# Shaping a minibinder against cytidylate kinase

The starting design is a 65-residue minibinder that lays one strand and one helix against its target, a cytidylate kinase from the TACK group.

Starting design: MERYSLEGADYVSRERIGDRIYVRLRVKDDEDLVDAILRVLLQYYDRPGKRVEIEFNGNEVTIIV

Target: MTNMIIAIAGFHGAGKSTIAKYIAKKYNLRYISSGELFRKIAGERGVSLSELSRIAEEDPSIDYEIDNRIREEAKKGSMVGDALLSGWMLKDVADIKIWLKAPLEVRVKRIADREGRDYNEVYNETLERENSERRRFRKYYGVDLDDLSIYDYILSTHLIDLNTLIKIIDEIISNYMVRREG

Co-folded model of the target and the binder:
Amino acid sequence: MTNMIIAIAGFHGAGKSTIAKYIAKKYNLRYISSGELFRKIAGERGVSLSELSRIAEEDPSIDYEIDNRIREEAKKGSMVGDALLSGWMLKDVADIKIWLKAPLEVRVKRIADREGRDYNEVYNETLERENSERRRFRKYYGVDLDDLSIYDYILSTHLIDLNTLIKIIDEIISNYMVRREG
Amino acid sequence: MERYSLEGADYVSRERIGDRIYVRLRVKDDEDLVDAILRVLLQYYDRPGKRVEIEFNGNEVTIIV
Repeated sequence: MTNMIIAIAGFHGAGKSTIAKYIAKKYNLRYISSGELFRKIAGERGVSLSELSRIAEEDPSIDYEIDNRIREEAKKGSMVGDALLSGWMLKDVADIKIWLKAPLEVRVKRIADREGRDYNEVYNETLERENSERRRFRKYYGVDLDDLSIYDYILSTHLIDLNTLIKIIDEIISNYMVRREG
Repeated sequence: MERYSLEGADYVSRERIGDRIYVRLRVKDDEDLVDAILRVLLQYYDRPGKRVEIEFNGNEVTIIV
């Protein structure tokens, strides 16, 4: 309904999908996720997510396909993008760009609890994945993932109740909408 | 270091570090937290530097503008 493009970004376990899906539902926006696109590609190629990640280290076309799909969907308007690079990919068209952050140890614990996995195993996997993401996105896009200067809001997602965080996000969006009309 | 008091907040500090202002709040409950954050955002909305960071720690919050 409302023509608005919101970019939700952050590392795995920071809370992106929960927040982006909430926004999509409440504000009647299309939900577009790089994680779902990545899983779709892995399924189409008949490989695991870990194997596709290793392939992506040497083949930039996988990252380009996902990012191009996100940019093409943004041309249709009315979306929330849920991706590590969504702030950078949507930099020139997003109405609001939000980075969700939490300490690595907190994010690893969330992932391990959600997946029923050993903490140390998830820690090593997560660290490797994020180092790979930093290397690839610098190499292929010239993007420093630790450069958060493009975001309008940087919100920690730990040590706060989810419902309270949601209230704050709703106020951010509502205030934007009021000011856009003024 | 300046000390600020917002309605519903028990402790407030304001520090300038570089071109950013760090506002630290301690509040009693979640409704006061949301109200306090909004008051800070309204006070600093037009400030150069555009980006707003909000870090939570239970009943404490740091807002960087």

The binder's third strand pairs with the target through backbone hydrogen bonds, which run from binder V52, I54 and F56 to target D152, I154 and S156. Alongside it, the binder's first helix rests V34, I37 and L38 against K167, I168 and E171 of a target helix.

All structures here are computed, and every effect on binding comes from how a structure prediction model scores the interface, not from measurement. Each step makes one swap in the running best, which at first is the starting design.

## E53I

Binder E53, in the pairing strand, lies against target I154. What happens when it becomes a hydrophobic isoleucine?

The modelled interface deteriorates, and the swap is dropped. The variant cannot be placed on the target with confidence, so its contacts offer no explanation. The glutamate's charge may matter, since target K101 is nearby.

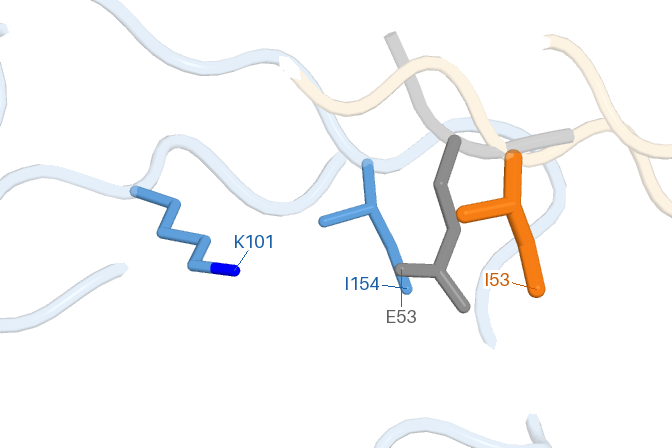
E53I is shown with target K101 and I154, with the old side chain in gray, the new one in orange and target residues in blue. Dashes in these pictures mark polar contacts in a single prediction; the text counts only contacts that most of the models share.

## E53T

Threonine is small, polar and common in strands. How does it fare in place of binder E53, beside target I154?

It ranks lower, again with no reliable placement, and E53 stays. Both replacements favor strands and both remove the charge, which suggests that strand preference cannot make up for losing this glutamate.

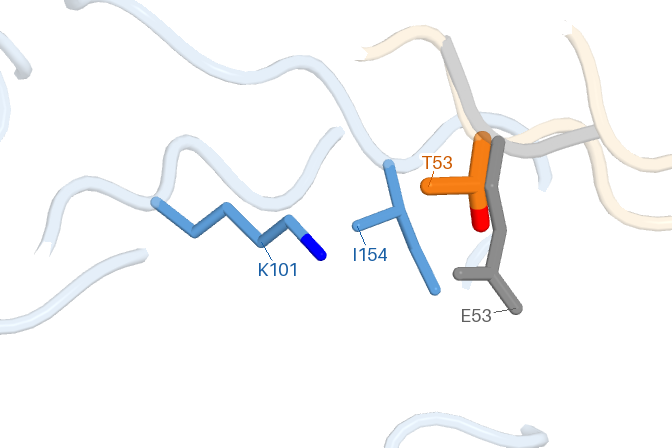
E53T is shown with target K101 and I154, the variant laid onto the earlier design's pose.

## I37V

Binder I37 sits in the helix and touches target I168. What comes of shortening it by one carbon, to valine?

Predicted binding is greatly improved, and the variant becomes the running best. V37 still meets target I168, while binder F56 gains a contact with target L165. The smaller side chain probably lets the neighboring hydrophobic groups settle more snugly onto the target.

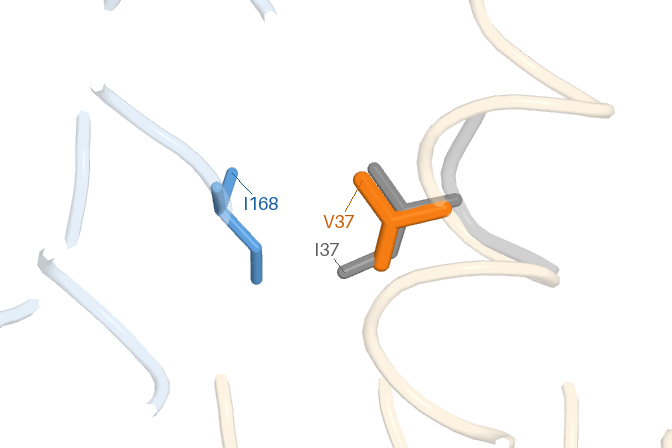
I37V is shown with target I168.

## L38M

Next along the binder helix, L38 leans on target E171. How does an unbranched methionine compare?

The variant is superior by the score, so M38 is carried forward. It keeps the contact with target E171 and also reaches target I172. Binder Y4 now rests against target E171 and hydrogen-bonds to both it and target N175. Methionine's flexibility plausibly lets it follow the surface of the target helix while making room for the tyrosine.

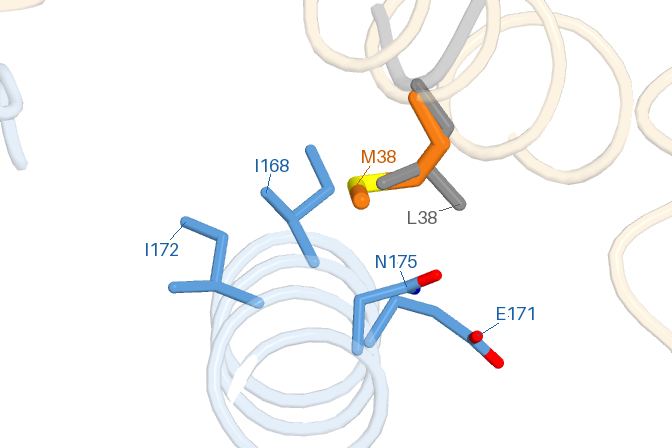
L38M is shown with target I168, E171, I172 and N175.

## E55D

Binder E55, in the strand, forms a salt bridge with target K101. What if the same charge sits on a shorter side chain?

Predicted binding is essentially unchanged, and E55 is retained. D55 makes the same bridge, and binder E53 adds its own to target K101. Either acid seems able to reach the lysine, and the extra pairing brings no evident benefit.

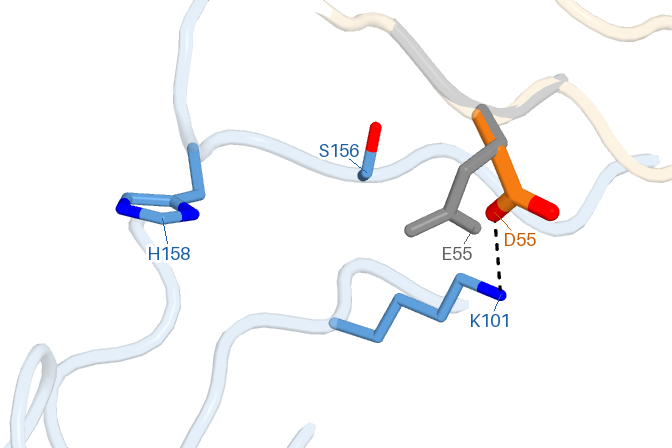
E55D is shown with target K101, S156 and H158.

## Y45A

From a binder loop, Y45 lies against target R179. What follows when it is cut back to alanine?

The design ranks about level with the running best, which keeps its tyrosine. A45 only grazes target R179, so the ring's contact appears to contribute little.

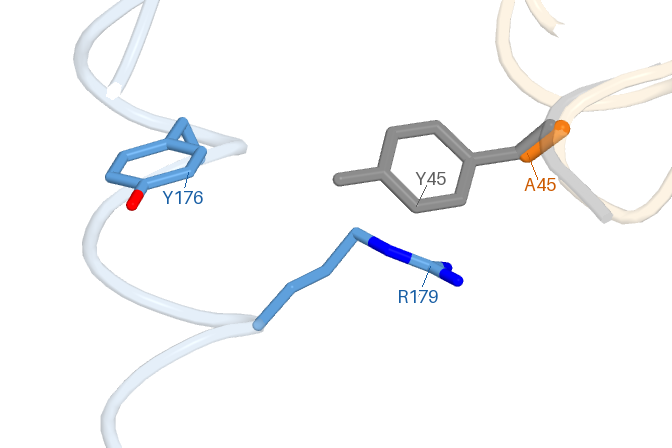
Y45A is shown with target Y176 and R179.

## E2Y

Binder E2, in a loop near the start of the chain, has no lasting contact with the target. Does a tyrosine there make a difference?

The modelled interface holds about steady, and the swap is not adopted. Y2 finds no consistent partner either, probably because it lies too far from the target.

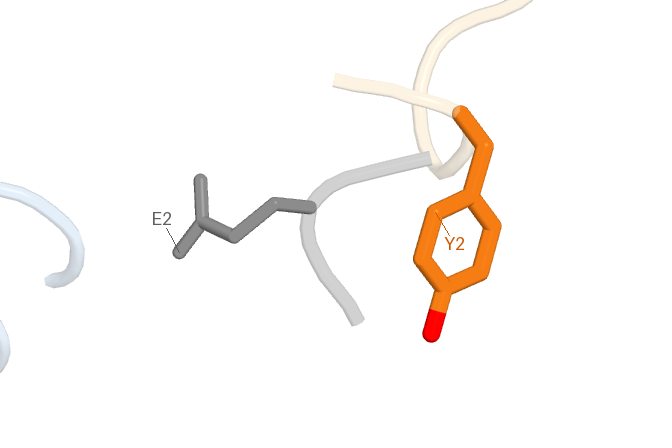
E2Y is shown with the old binder laid onto the new pose and no target residue close enough to draw.

## E2P

Proline restricts the backbone. What does it do in place of binder E2, which has no regular target partner?

Again predicted binding stays much the same, and E2 remains. P2 also makes no stable contact. With an acid, an aromatic ring and a proline all ranking alike, this position seems to matter little to the interface.

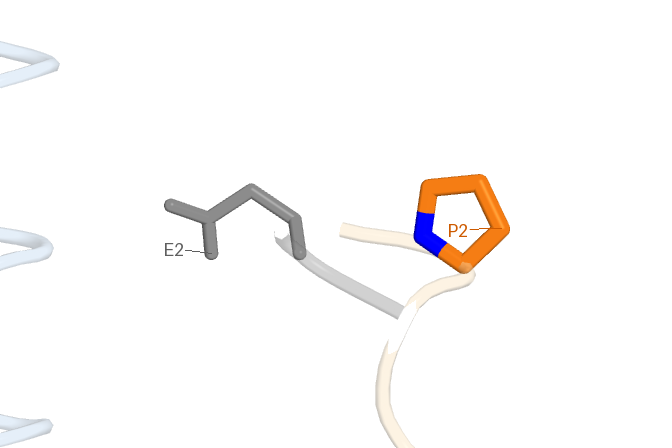
E2P is shown with the old binder laid onto the new pose, with no target residue in drawing range.

## G58A

Binder G58, in the loop after the strand, shares a backbone hydrogen bond with target L159. What is the effect of adding a methyl group?

The two designs are comparable by the score, so glycine stays. A58 preserves the bond to target L159, suggesting that this loop can hold its shape without glycine's unusual freedom.

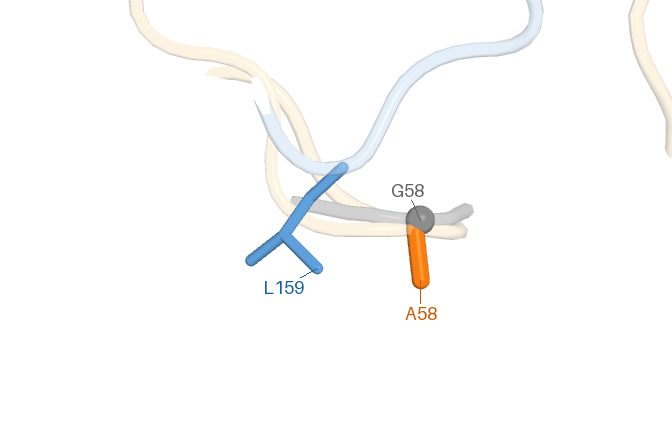
G58A is shown with target L159.

## L41F

In the binder helix, L41 presses against target I172. How does the interface respond to a larger, aromatic phenylalanine?

The modelled interface deteriorates sharply, and L41 is kept. F41 contacts target Y153 instead of I172. Binder F56 now touches target S156 but loses its hydrogen bond to it, and the backbone bond between binder G58 and target L159 disappears. The ring probably cannot fit the leucine's space and disturbs the far end of the strand pairing.

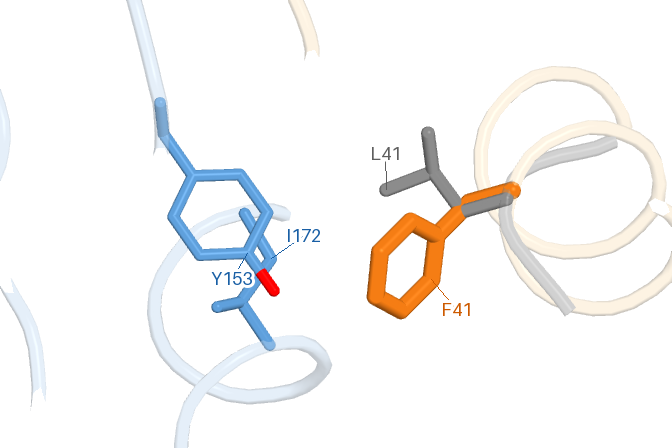
L41F is shown with target Y153 and I172.

## F56M

Binder F56 nestles among target I160, L165 and I168, and its backbone hydrogen-bonds to target S156. What happens with a flexible methionine here?

This variant ranks far lower and is set aside. M56 has a backbone bond with target S156 and still touches target I160 and I168, but it misses L165. Binder G58 also loses its bond to target L159. The broad, rigid ring seems to fill this hydrophobic patch and steady the following loop in a way that a slender chain cannot.

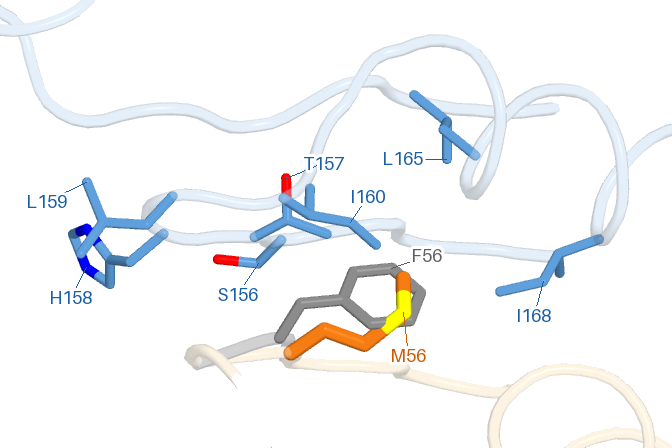
F56M is shown with nearby target residues, including S156, L159, I160, L165 and I168.

## E55H

Histidine carries no negative charge. What results when it replaces binder E55, the salt-bridge partner of target K101?

There is no clear shift in predicted binding, and the running best stands. H55 lies against target K101 without forming a bridge. Together with E55D, this suggests that the position is tolerant and its charge pair dispensable.

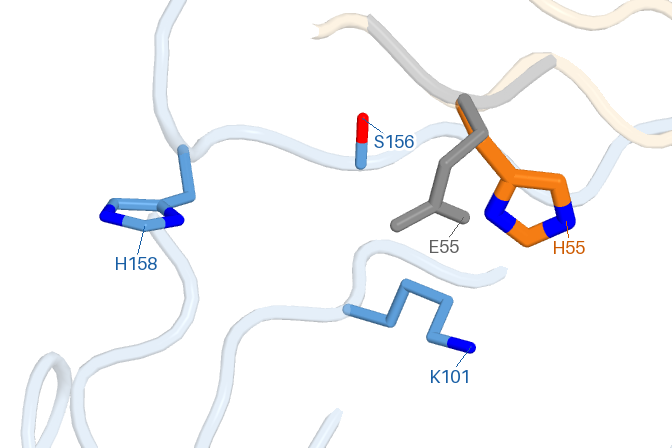
E55H is shown with target K101, S156 and H158.

## D32S

Binder D32 belongs to the helix but makes no persistent contact with the target. What does a small, neutral serine do there?

The modelled interface improves, and S32 joins the running best. The serine has no steady target contact either, but its neighbor, binder L33, now meets target I160 and T164. The effect is presumably indirect, perhaps a small adjustment in how this end of the helix sits.

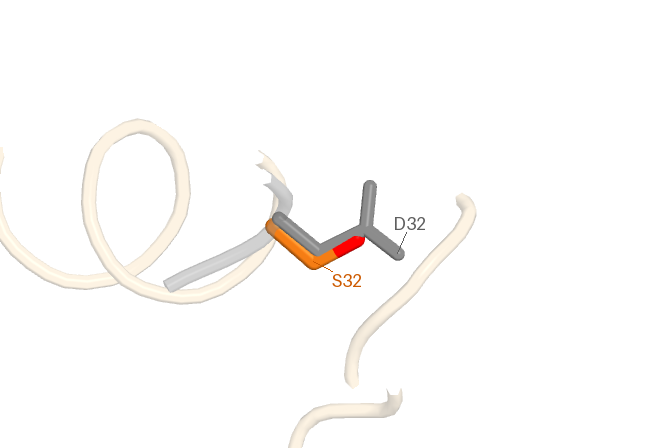
D32S is shown, with no target residue near enough to be drawn.

## R51P

Just before the strand, binder R51 rests on target I154. How does proline fare in its place?

It ranks about the same and is not carried forward. P51 touches target S149 and Y151 as well as I154. However, binder L42 loses its contact with target N175, and binder I54 loses a hydrogen bond from its backbone to target S156. The gains and losses may cancel.

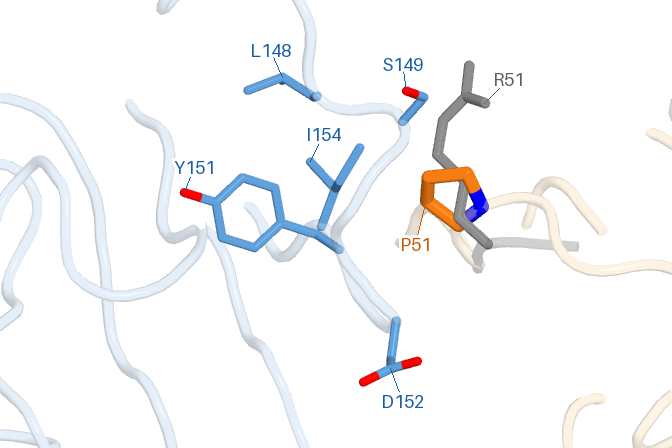
R51P is shown with target L148, S149, Y151, D152 and I154.

## R3E

Binder R3 reaches from a loop to form a salt bridge with target E171. What follows from reversing its charge?

Predicted binding is reduced, so R3 stays. E3 has no lasting target contact, and binder L33 comes away from target I160 and T164. Replacing an attraction with a possible repulsion likely loosens the seating of the binder helix as well.

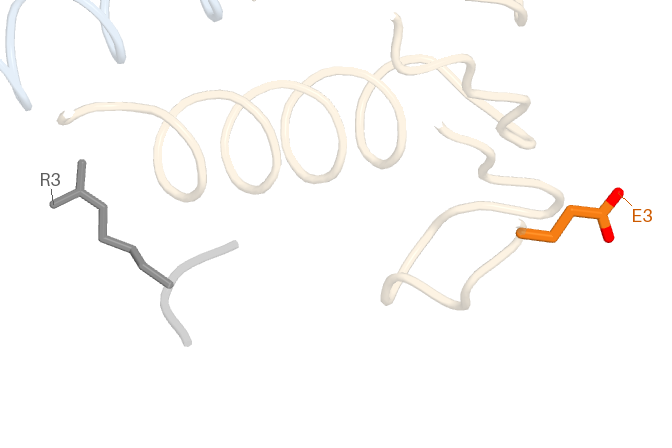
R3E is shown with the old binder laid onto the new pose and no target residue close enough to appear.

## V52K

Binder V52 makes backbone hydrogen bonds with target D152 and I154 and touches target Y153. What does a long, charged lysine change?

By the score it is neither superior nor inferior, and valine is retained. K52 keeps all of these interactions, while binder L41 gains a contact with target Y153. The position seems to work mainly through its backbone, and lysine's hydrocarbon stem may stand in for valine against the ring.

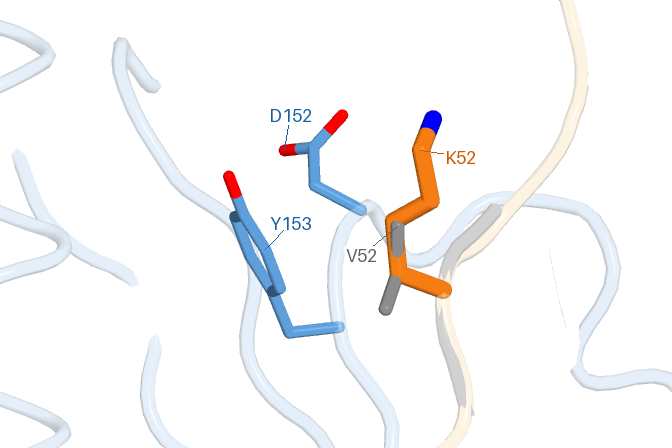
V52K is shown with target D152 and Y153.

## Y45A with S32 in place

Binder Y45 still lies against target R179. How does alanine fare now that the running best carries D32S?

Predicted binding is once more about unchanged, and Y45 stays. A45 hardly reaches target R179, and binder L42 loses its contact with target N175. Neither contact appears to bear much of the load.

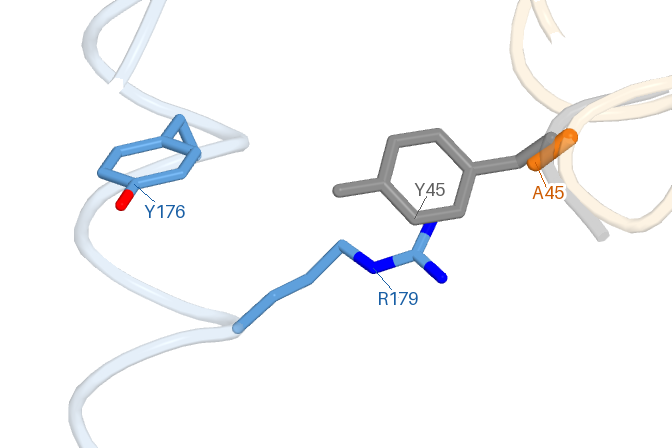
Y45A is shown beside target Y176 and R179.

## D32S+I37V+L38M

The best design overall carries D32S+I37V+L38M. It ranks far higher than the starting design, and its interface is predicted with confidence.

Final design: MERYSLEGADYVSRERIGDRIYVRLRVKDDESLVDAVMRVLLQYYDRPGKRVEIEFNGNEVTIIV

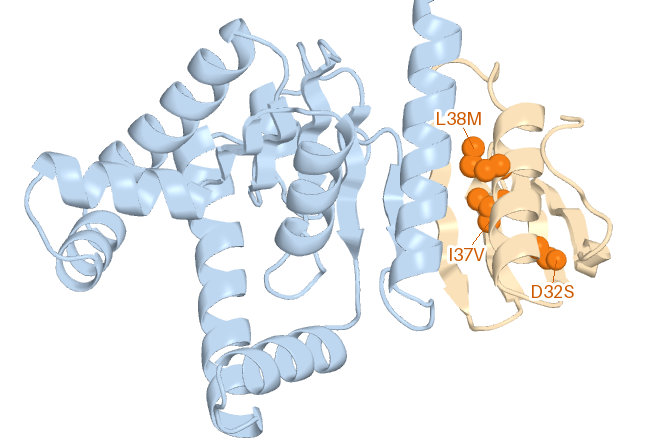
The final complex is shown with the target in pale blue, the binder in pale orange and the side chains of D32S+I37V+L38M as orange spheres.

## What this target wants from a binder

The predictions favor a binder whose backbone pairs with the target from D152 to L159, next to a helix with closely fitted hydrophobic side chains. On the binder, that means a compact valine at 37 against target I168, a flexible methionine at 38 across target E171 and I172, and leucine at 41 against target I172. Binder position 56 is best served, of the residues tried, by a phenylalanine among target I160, L165 and I168.

Around this core, the predictions prefer a positive residue at binder position 3 for target E171, with binder Y4 hydrogen-bonding nearby. They also favor glutamate at binder position 53, and serine over aspartate at 32. Binder positions 2, 45, 51, 52, 55 and 58 tolerate the swaps tried without benefiting from them.

The changes to avoid are an aromatic ring at binder position 41, loss of the ring at 56, an acid at 3, and isoleucine or threonine at 53. Both of the largest predicted losses exchange one hydrophobic residue for another and break the backbone bond to target L159, so the models appear to favor side chains shaped to fill the core while leaving the strand pairing intact.